Designing a nanobody against Ycf48/Hcf136

The surface this nanobody covers is a patch of largely hydrophobic strands, bordered by loops, on a Ycf48/Hcf136-like photosystem II assembly protein from land plants. All structures and changes in binding described here are computed, and none has been checked by experiment.

The target sequence is MGWRADGGLWLLVRGGGLFLSKGTGIVEDFEEALVQSRGFGILDVGYRSKDEAWAAGGSGVLLKTTKGGKTWVHDRAADNIPGNLYSVKFIGDNQGFVLGNDGVLLRYVG

The starting nanobody is QVQLQESGGGLVQPGGSLRLSCAASGTSVSLYGLGWYRQAPGKERELVASIPNKRWLLYAESVEGRFTISRDNVKNTLYLQMNSLKPEDTAMYYCRDRRSDSWGQGTQVTVSS

Co-folded model of the target and the binder:
């Protein structure tokens, strides 16, 4: 699990569900995010801003939200990124990395 | 017909730099799916760098920080800037379009003293 950029929480459950805390204070309730991963598990989530985040997962899954995590869609124009993507980190609003197995690294460019 | 023509290879000393170019026709570098691969003697072809979408650049860990992939949409050309070259970067370098599964002829990069 981790922190959203707005101070709320996200968590991943066994079976691939992504949940978002309702609100940003003491966490009392969660809602399920709408994720279109087509059976590939999400392994990490990284927020760039309050509204924009990226989810990385198996078989090169890389999803984007522009609605704070409520809905997630593919943001790629070409075939699979090779391997599984297991970590997404942002440093500020314009540095980001995704780590994959087999020695693959992605750099955010905007 | 997609056609890809690599250039810019050569012999360079360790620590040196080269810039590879891949001139494309029959496809556009503004479409995603183009990337650089290399094959060293006795080894399998490996991915070096690609542009999987508009937000991300992909690198092999072994070249990250030293190599930079870019494109010029006007010239329809994909680039690989290779800095701080090492002997282990010696290989035939290929441009590939994954959308059409087309390969260029390759350009040789040799790093030796």
């Amino acid at each position: 699990m981790g922190w959203r950029a707005d101070g709320g929480l996200w968590l991943l459950v066994r079976g691939g569900g992504l949940f978002l805390s309702k609100g940003t204070g003491i966490v009392e309730d969660f809602e399920e995010a709408l994720v279109q991963s087509r059976g590939f598990g999400i392994l990490d989530v990284g927020y760039r801003s309050k509204d924009e985040a990226w989810a990385a997962g198996g078989s090169g899954v890389l999803l984007k939200t522009t609605k704070g995590g409520k809905t997630w869609v593919h943001d790629r124009a070409a075939d699979n990124i090779p391997g599984n993507l297991y970590s997404v980190k942002f440093i500020g609003d314009n540095q980001g990395f995704v780590l994959g197995n087999d020695g693959v690294l992605l750099r955010y460019v905007g | 017909q997609v056609q890809l023509q690599e250039s810019g290879g050569g012999l360079v000393q360790p620590g040196g730099s080269l810039r590879l170019s891949c001139a494309a026709s029959g496809t556009s570098v503004s479409l995603y799916g183009l990337g650089w691969y290399r094959q060293a003697p006795g080894k399998e072809r490996e991915l070096v760098a690609s542009i999987p979408n508009k937000r991300w650049l992909l690198y092999a860990e072994s070249v990250e920080g030293r190599f930079t992939i870019s494109r010029d949409n006007v010239k329809n050309t994909l680039y690989l800037q290779m800095n701080s070259l090492k002997p282990e970067d010696t290989a035939m370098y290929y441009c590939r379009d994954r959308r059409s599964d087309s390969w260029g002829q390759g350009t040789q990069v040799t790093v030796s003293s």

Residues are numbered sequentially along each chain, not by an antibody scheme. Each design is compared with the baseline, the best design so far.

The binder's Arg55, in CDR2, lies against target Trp54, Tyr108 and Gly110, close to the positive Lys64. Is editing arginine 55 to glutamate predicted to tighten binding? Yes, it is. Glu55 keeps those contacts, forms a salt bridge with Lys64 and pairs its backbone with both Val109 and Gly110 of the target. Replacing repulsion with attraction probably outweighs the new proximity to the target's negative Asp75. This design becomes the baseline.

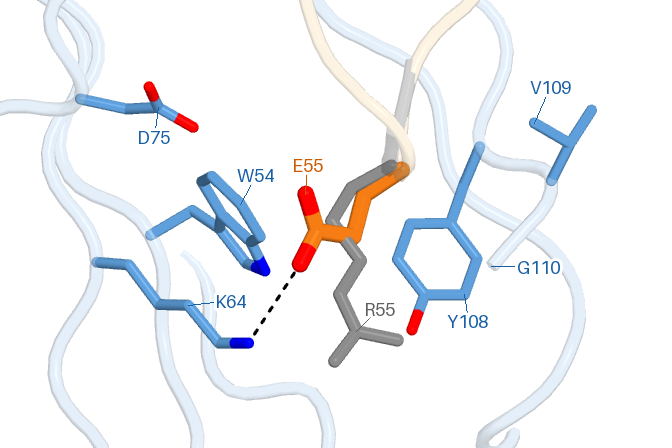
Arginine 55 to glutamate, with the old side chain gray, the new one orange and target residues, including Lys64 and Asp75, blue. Only one of the repeated predictions is pictured each time, with dashes for its possible hydrogen bonds; only those that persist from model to model count as bonds in the text.

Pro52, also in the binder's CDR2, rests on target Ile81. Would changing proline 52 to isoleucine improve on the baseline? No, the prediction is a lateral change. Ile52 reaches target Ala77 and Ala78 as well as Ile81, but binder Tyr32 leaves Ala77 and binder Leu47 leaves Pro82. The gains and losses may simply cancel, and proline stays.

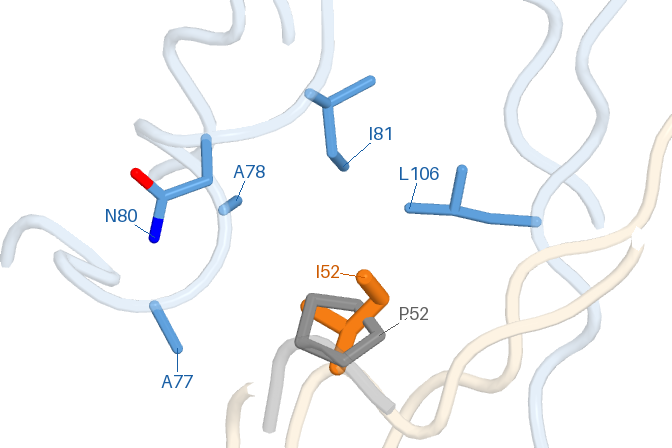
Proline 52 to isoleucine, near target Ala77, Ala78 and Ile81.

The binder's Leu58 sits in CDR2 against hydrophobic target residues Ile81, Val104 and Leu106. Would you expect leucine 58 to phenylalanine to help engagement? No, it should hinder it greatly. Phe58 still meets Val104 and Leu106 but trades Ile81 for Pro82, and binder Glu61 loses its backbone hydrogen bond to target Gly103. The ring may be too bulky to let the neighboring backbone settle.

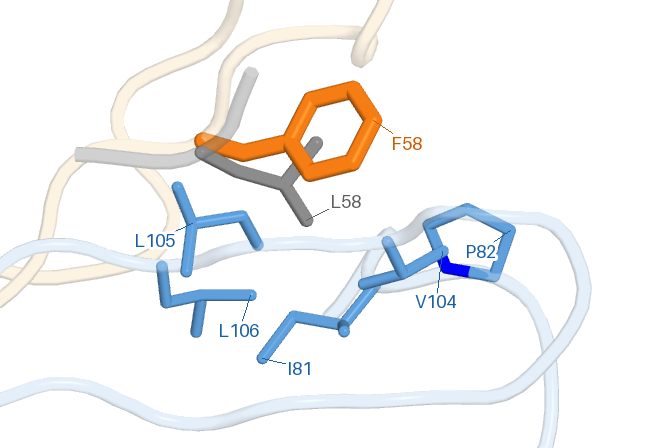
Leucine 58 to phenylalanine, near target Ile81, Pro82, Val104 and Leu106.

Leu34, in the binder's CDR1, has no lasting contact with the target. Does leucine 34 to isoleucine give tighter binding in the model? Yes, it does. Ile34 makes no steady contact either, but the binder gathers around target Asp79: Tyr32 leans on it, Pro52 forms a backbone hydrogen bond with it and Arg98 a salt bridge. Some contacts lapse, including binder Leu58 with target Ile81. The effect is presumably indirect, with the branched side chain repositioning nearby loops. The baseline now carries Glu55 and Ile34.

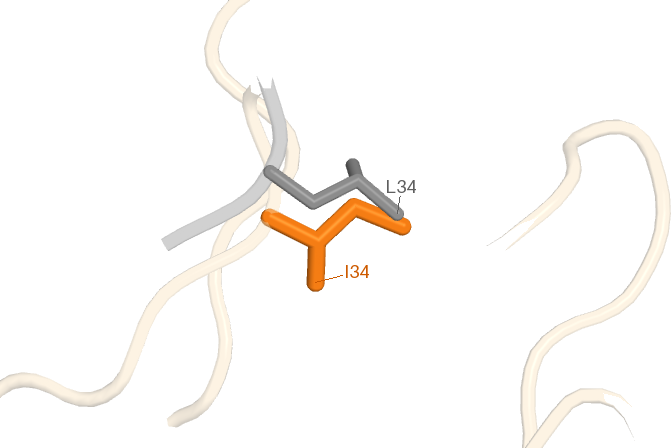
Leucine 34 to isoleucine, with no target residue near enough to draw.

In this baseline, binder Leu58 touches target Val104 and Leu106. Would swapping leucine 58 to arginine be an improvement? No, a large setback is predicted. Arg58 touches the same residues, while binder Tyr32 slips off target Asp79. A long, charged side chain probably fits this hydrophobic spot poorly.

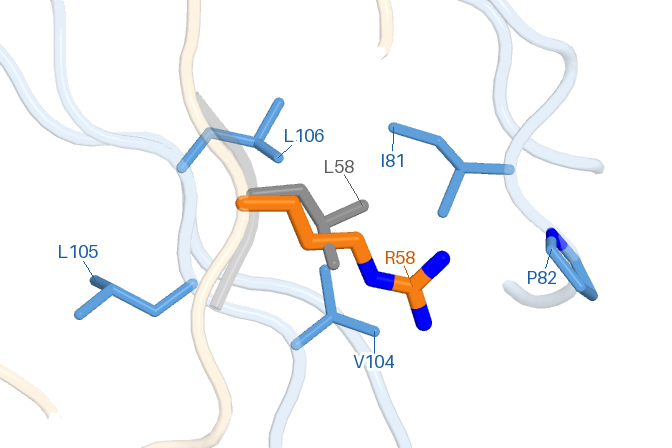
Leucine 58 to arginine, beside target Val104 and Leu106.

Next door, binder Leu57 pairs its backbone with target Arg107 and brushes Val109. Should leucine 57 to arginine help the binder engage? No, predicted engagement seems unaffected. Arg57 preserves both interactions. This position probably contributes mainly through its backbone, which would explain why it accepts an edit its neighbor does not. Leucine is retained.

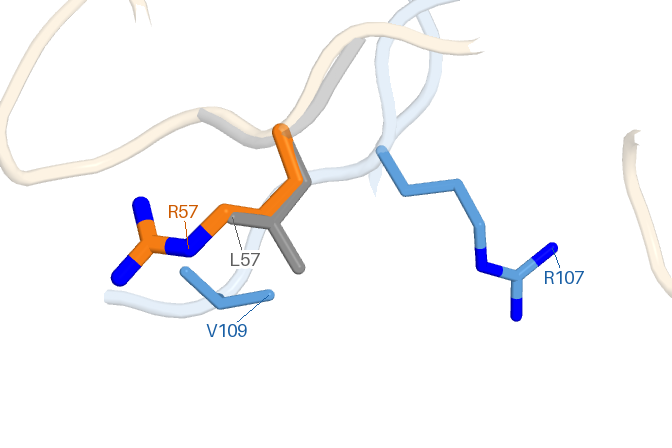
Leucine 57 to arginine, beside target Arg107 and Val109.

Consider binder Leu58 again, against target Val104 and Leu106. Is leucine 58 to tyrosine expected to bind more tightly than the baseline? No, predicted binding is far weaker. The complex cannot be modelled reliably, so there are no new contacts to read. As with phenylalanine, crowding by the ring is plausible.

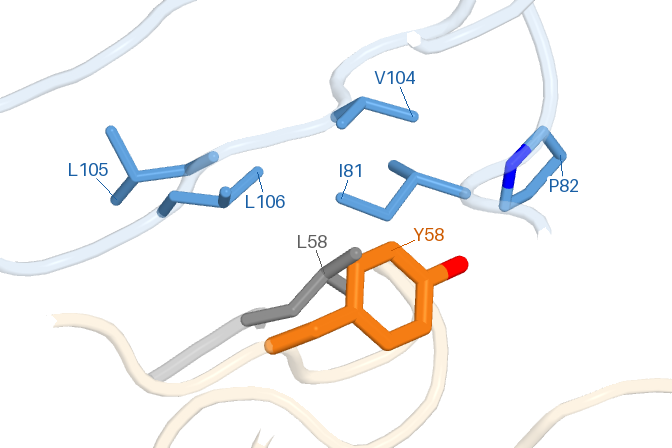
Leucine 58 to tyrosine, with target Val104, Leu105 and Leu106.

The binder's Arg98, in CDR3, forms a salt bridge with target Asp79. Would arginine 98 to lysine improve the design? No, it is a predicted setback. Lys98 touches target Asn80 instead, and binder Tyr32 and Pro52 also let go of Asp79. Charge alone seems insufficient here; arginine's broad guanidinium group may hold the carboxylate in a way that lysine's amine cannot.

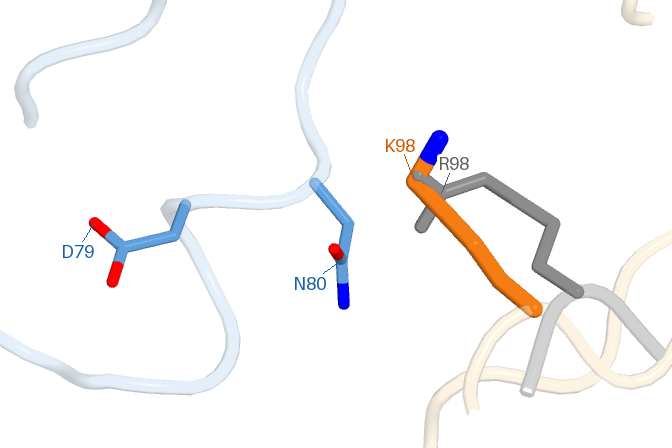
Arginine 98 to lysine, near target Asp79 and Asn80.

Binder Pro52 now rests on target Ile81 and hydrogen bonds to the Asp79 backbone. Would you expect proline 52 to glycine to help? No, it should hinder engagement severely. Gly52 only grazes target Ala77, and binder Tyr32 and Arg98 lose their hold on Asp79. Since isoleucine was tolerated earlier, the position probably needs some hydrophobic bulk, and glycine's flexibility may add to the cost.

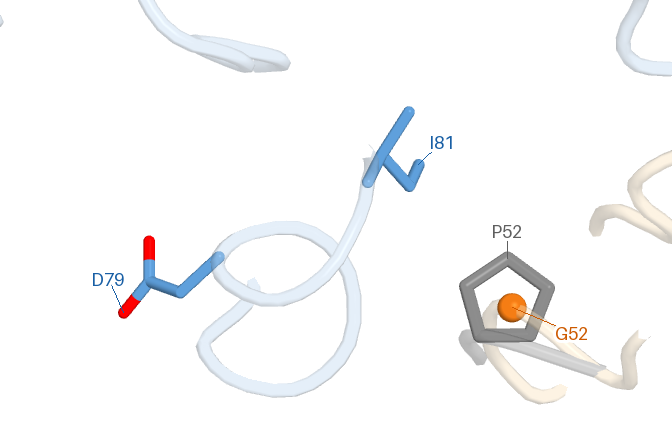
Proline 52 to glycine, near target Asp79 and Ile81.

Binder Glu55 bridges to target Lys64 and lies against Trp54, Tyr108 and Gly110. Does glutamate 55 to serine tighten modelled binding? No, binding is predicted to weaken. Ser55 still touches Trp54 and Tyr108, but the salt bridge is gone, and binder Tyr32 and Pro52 lose target Asp79. With the arginine result, this suggests that a negative charge suits the site better than a neutral or positive one.

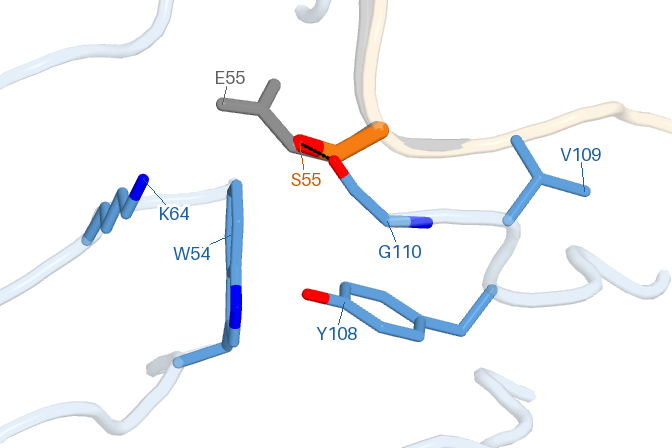
Glutamate 55 to serine, near target Trp54, Lys64 and Tyr108.

The binder's Trp56, in CDR2, nestles among target Trp54, Leu62, Phe90, Gly96, Phe97, Val98, Leu106, Arg107 and Tyr108. Would tryptophan 56 to leucine be a step forward? No, the prediction is a major setback. No trustworthy bound arrangement emerges. Leucine is hydrophobic too, but is probably too small to fill the pocket that the broad indole ring occupies.

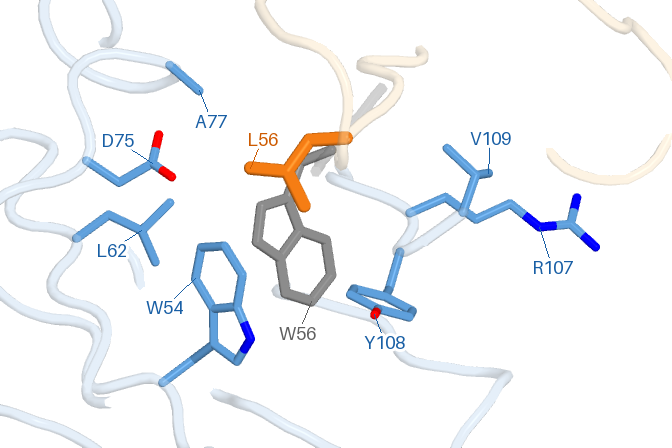
Tryptophan 56 to leucine, with target Trp54, Leu62, Arg107 and Tyr108.

Tyr59, in the binder's CDR2, meets the target through a backbone hydrogen bond with Leu105. Should tyrosine 59 to valine aid engagement? No, it is expected to hinder it badly. Val59 keeps the bond and adds contact with Leu105, yet binder Tyr32, Pro52 and Arg98 all disengage from target Asp79. The local contacts do not explain the result; the ring may support the binder's own shape.

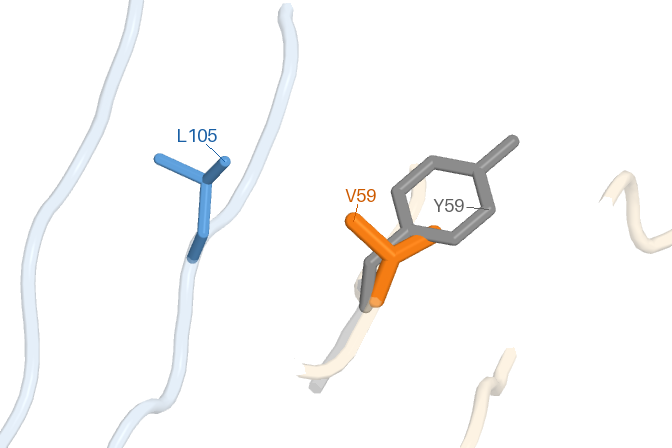
Tyrosine 59 to valine, beside target Leu105.

The same binder tyrosine, paired with target Leu105, lies near target Arg107. Is tyrosine 59 to aspartate predicted to bind more tightly? No, it comes out far weaker. Asp59 keeps the backbone bond and gains a salt bridge with Arg107, but binder Glu64 loses its own bridge to Arg107 and its contact with Leu105. One bridge merely replaces another, and since valine also fares badly, loss of the ring is the likelier cause.

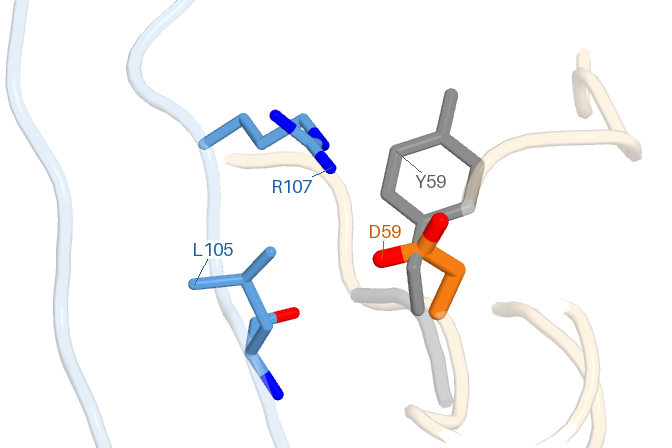
Tyrosine 59 to aspartate, beside target Leu105 and Arg107.

Return to binder Leu58 and its target partners, Val104 and Leu106. Would leucine 58 to tryptophan improve on the baseline? No, a large setback is computed. The model finds no dependable placement for the binder. Every replacement tried here is larger than leucine, which points to limited room.

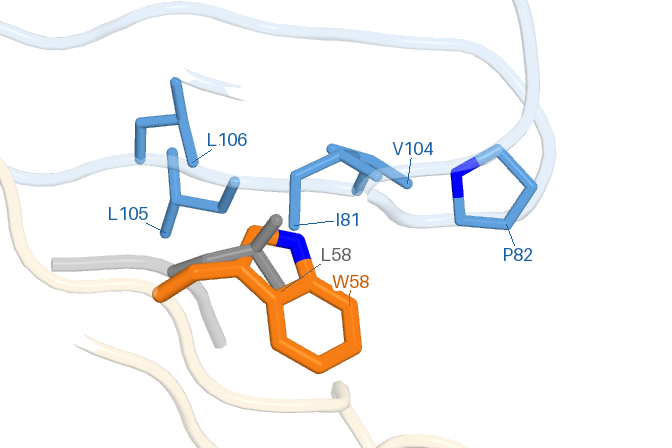
Leucine 58 to tryptophan, with target Ile81, Val104 and Leu106.

Gly33, in the binder's CDR1, makes only glancing contact with target Asp79. Would you expect glycine 33 to tyrosine to help? No, it should hinder engagement. Tyr33 just skims target Arg76, while binder Tyr32, Pro52 and Arg98 all lose Asp79. The added bulk probably displaces this target loop, and contacts regained elsewhere do not appear to compensate.

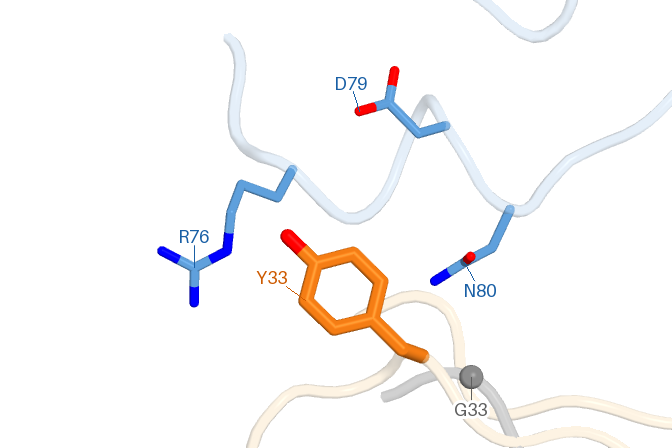
Glycine 33 to tyrosine, near target Arg76, Asp79 and Asn80.

Binder Glu55 reaches target Lys64 and touches Trp54, Tyr108 and Gly110. Does glutamate 55 to aspartate give tighter predicted binding? No, it is essentially unchanged. The shorter Asp55 loses the salt bridge and the Tyr108 contact but keeps the backbone bonds to target Val109 and Gly110. A negative charge near Lys64 may therefore be enough without a direct bridge. Glutamate stays.

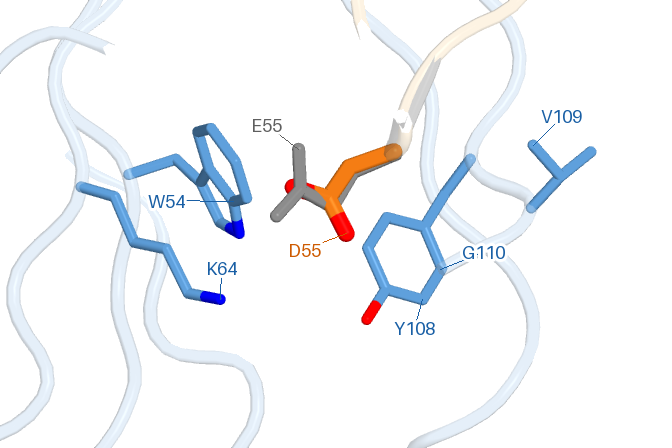
Glutamate 55 to aspartate, near target Lys64, Val109 and Gly110.

The best design overall carries arginine 55 to glutamate and leucine 34 to isoleucine. It is predicted to bind far better than the starting nanobody, and its interface is modelled with confidence.

Its sequence is QVQLQESGGGLVQPGGSLRLSCAASGTSVSLYGIGWYRQAPGKERELVASIPNKEWLLYAESVEGRFTISRDNVKNTLYLQMNSLKPEDTAMYYCRDRRSDSWGQGTQVTVSS

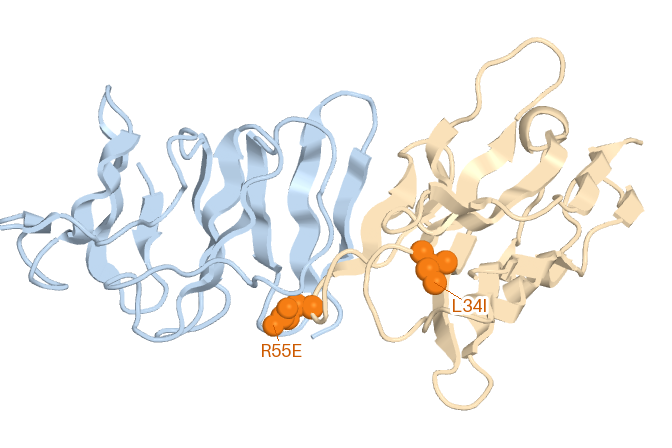
The final complex, with the target pale blue, the binder pale orange and the side chains of Ile34 and Glu55 as orange spheres.

The predictions favor a binder whose CDR2 runs alongside the target strand containing Leu105 and Arg107, with backbone hydrogen bonds from positions 55, 57 and 59 and from framework Glu61. On the binder, they favor tryptophan at 56 to fill the hydrophobic pocket, leucine at 58 against target Val104 and Leu106, and an acidic residue at 55 near target Lys64. Tyrosine is preferred at 59, while 57 accepts leucine or arginine.

At the target's Asp79 loop, they favor binder Arg98 for the salt bridge, proline or a similar hydrophobic filler at 52, glycine at 33 and isoleucine at 34. They argue against enlarging 33 or 58, shrinking 52, 56 or 59, putting lysine at 98, and leaving 55 neutral or positive. A new local contact counts for little in these models when it comes at the expense of the hold on Asp79.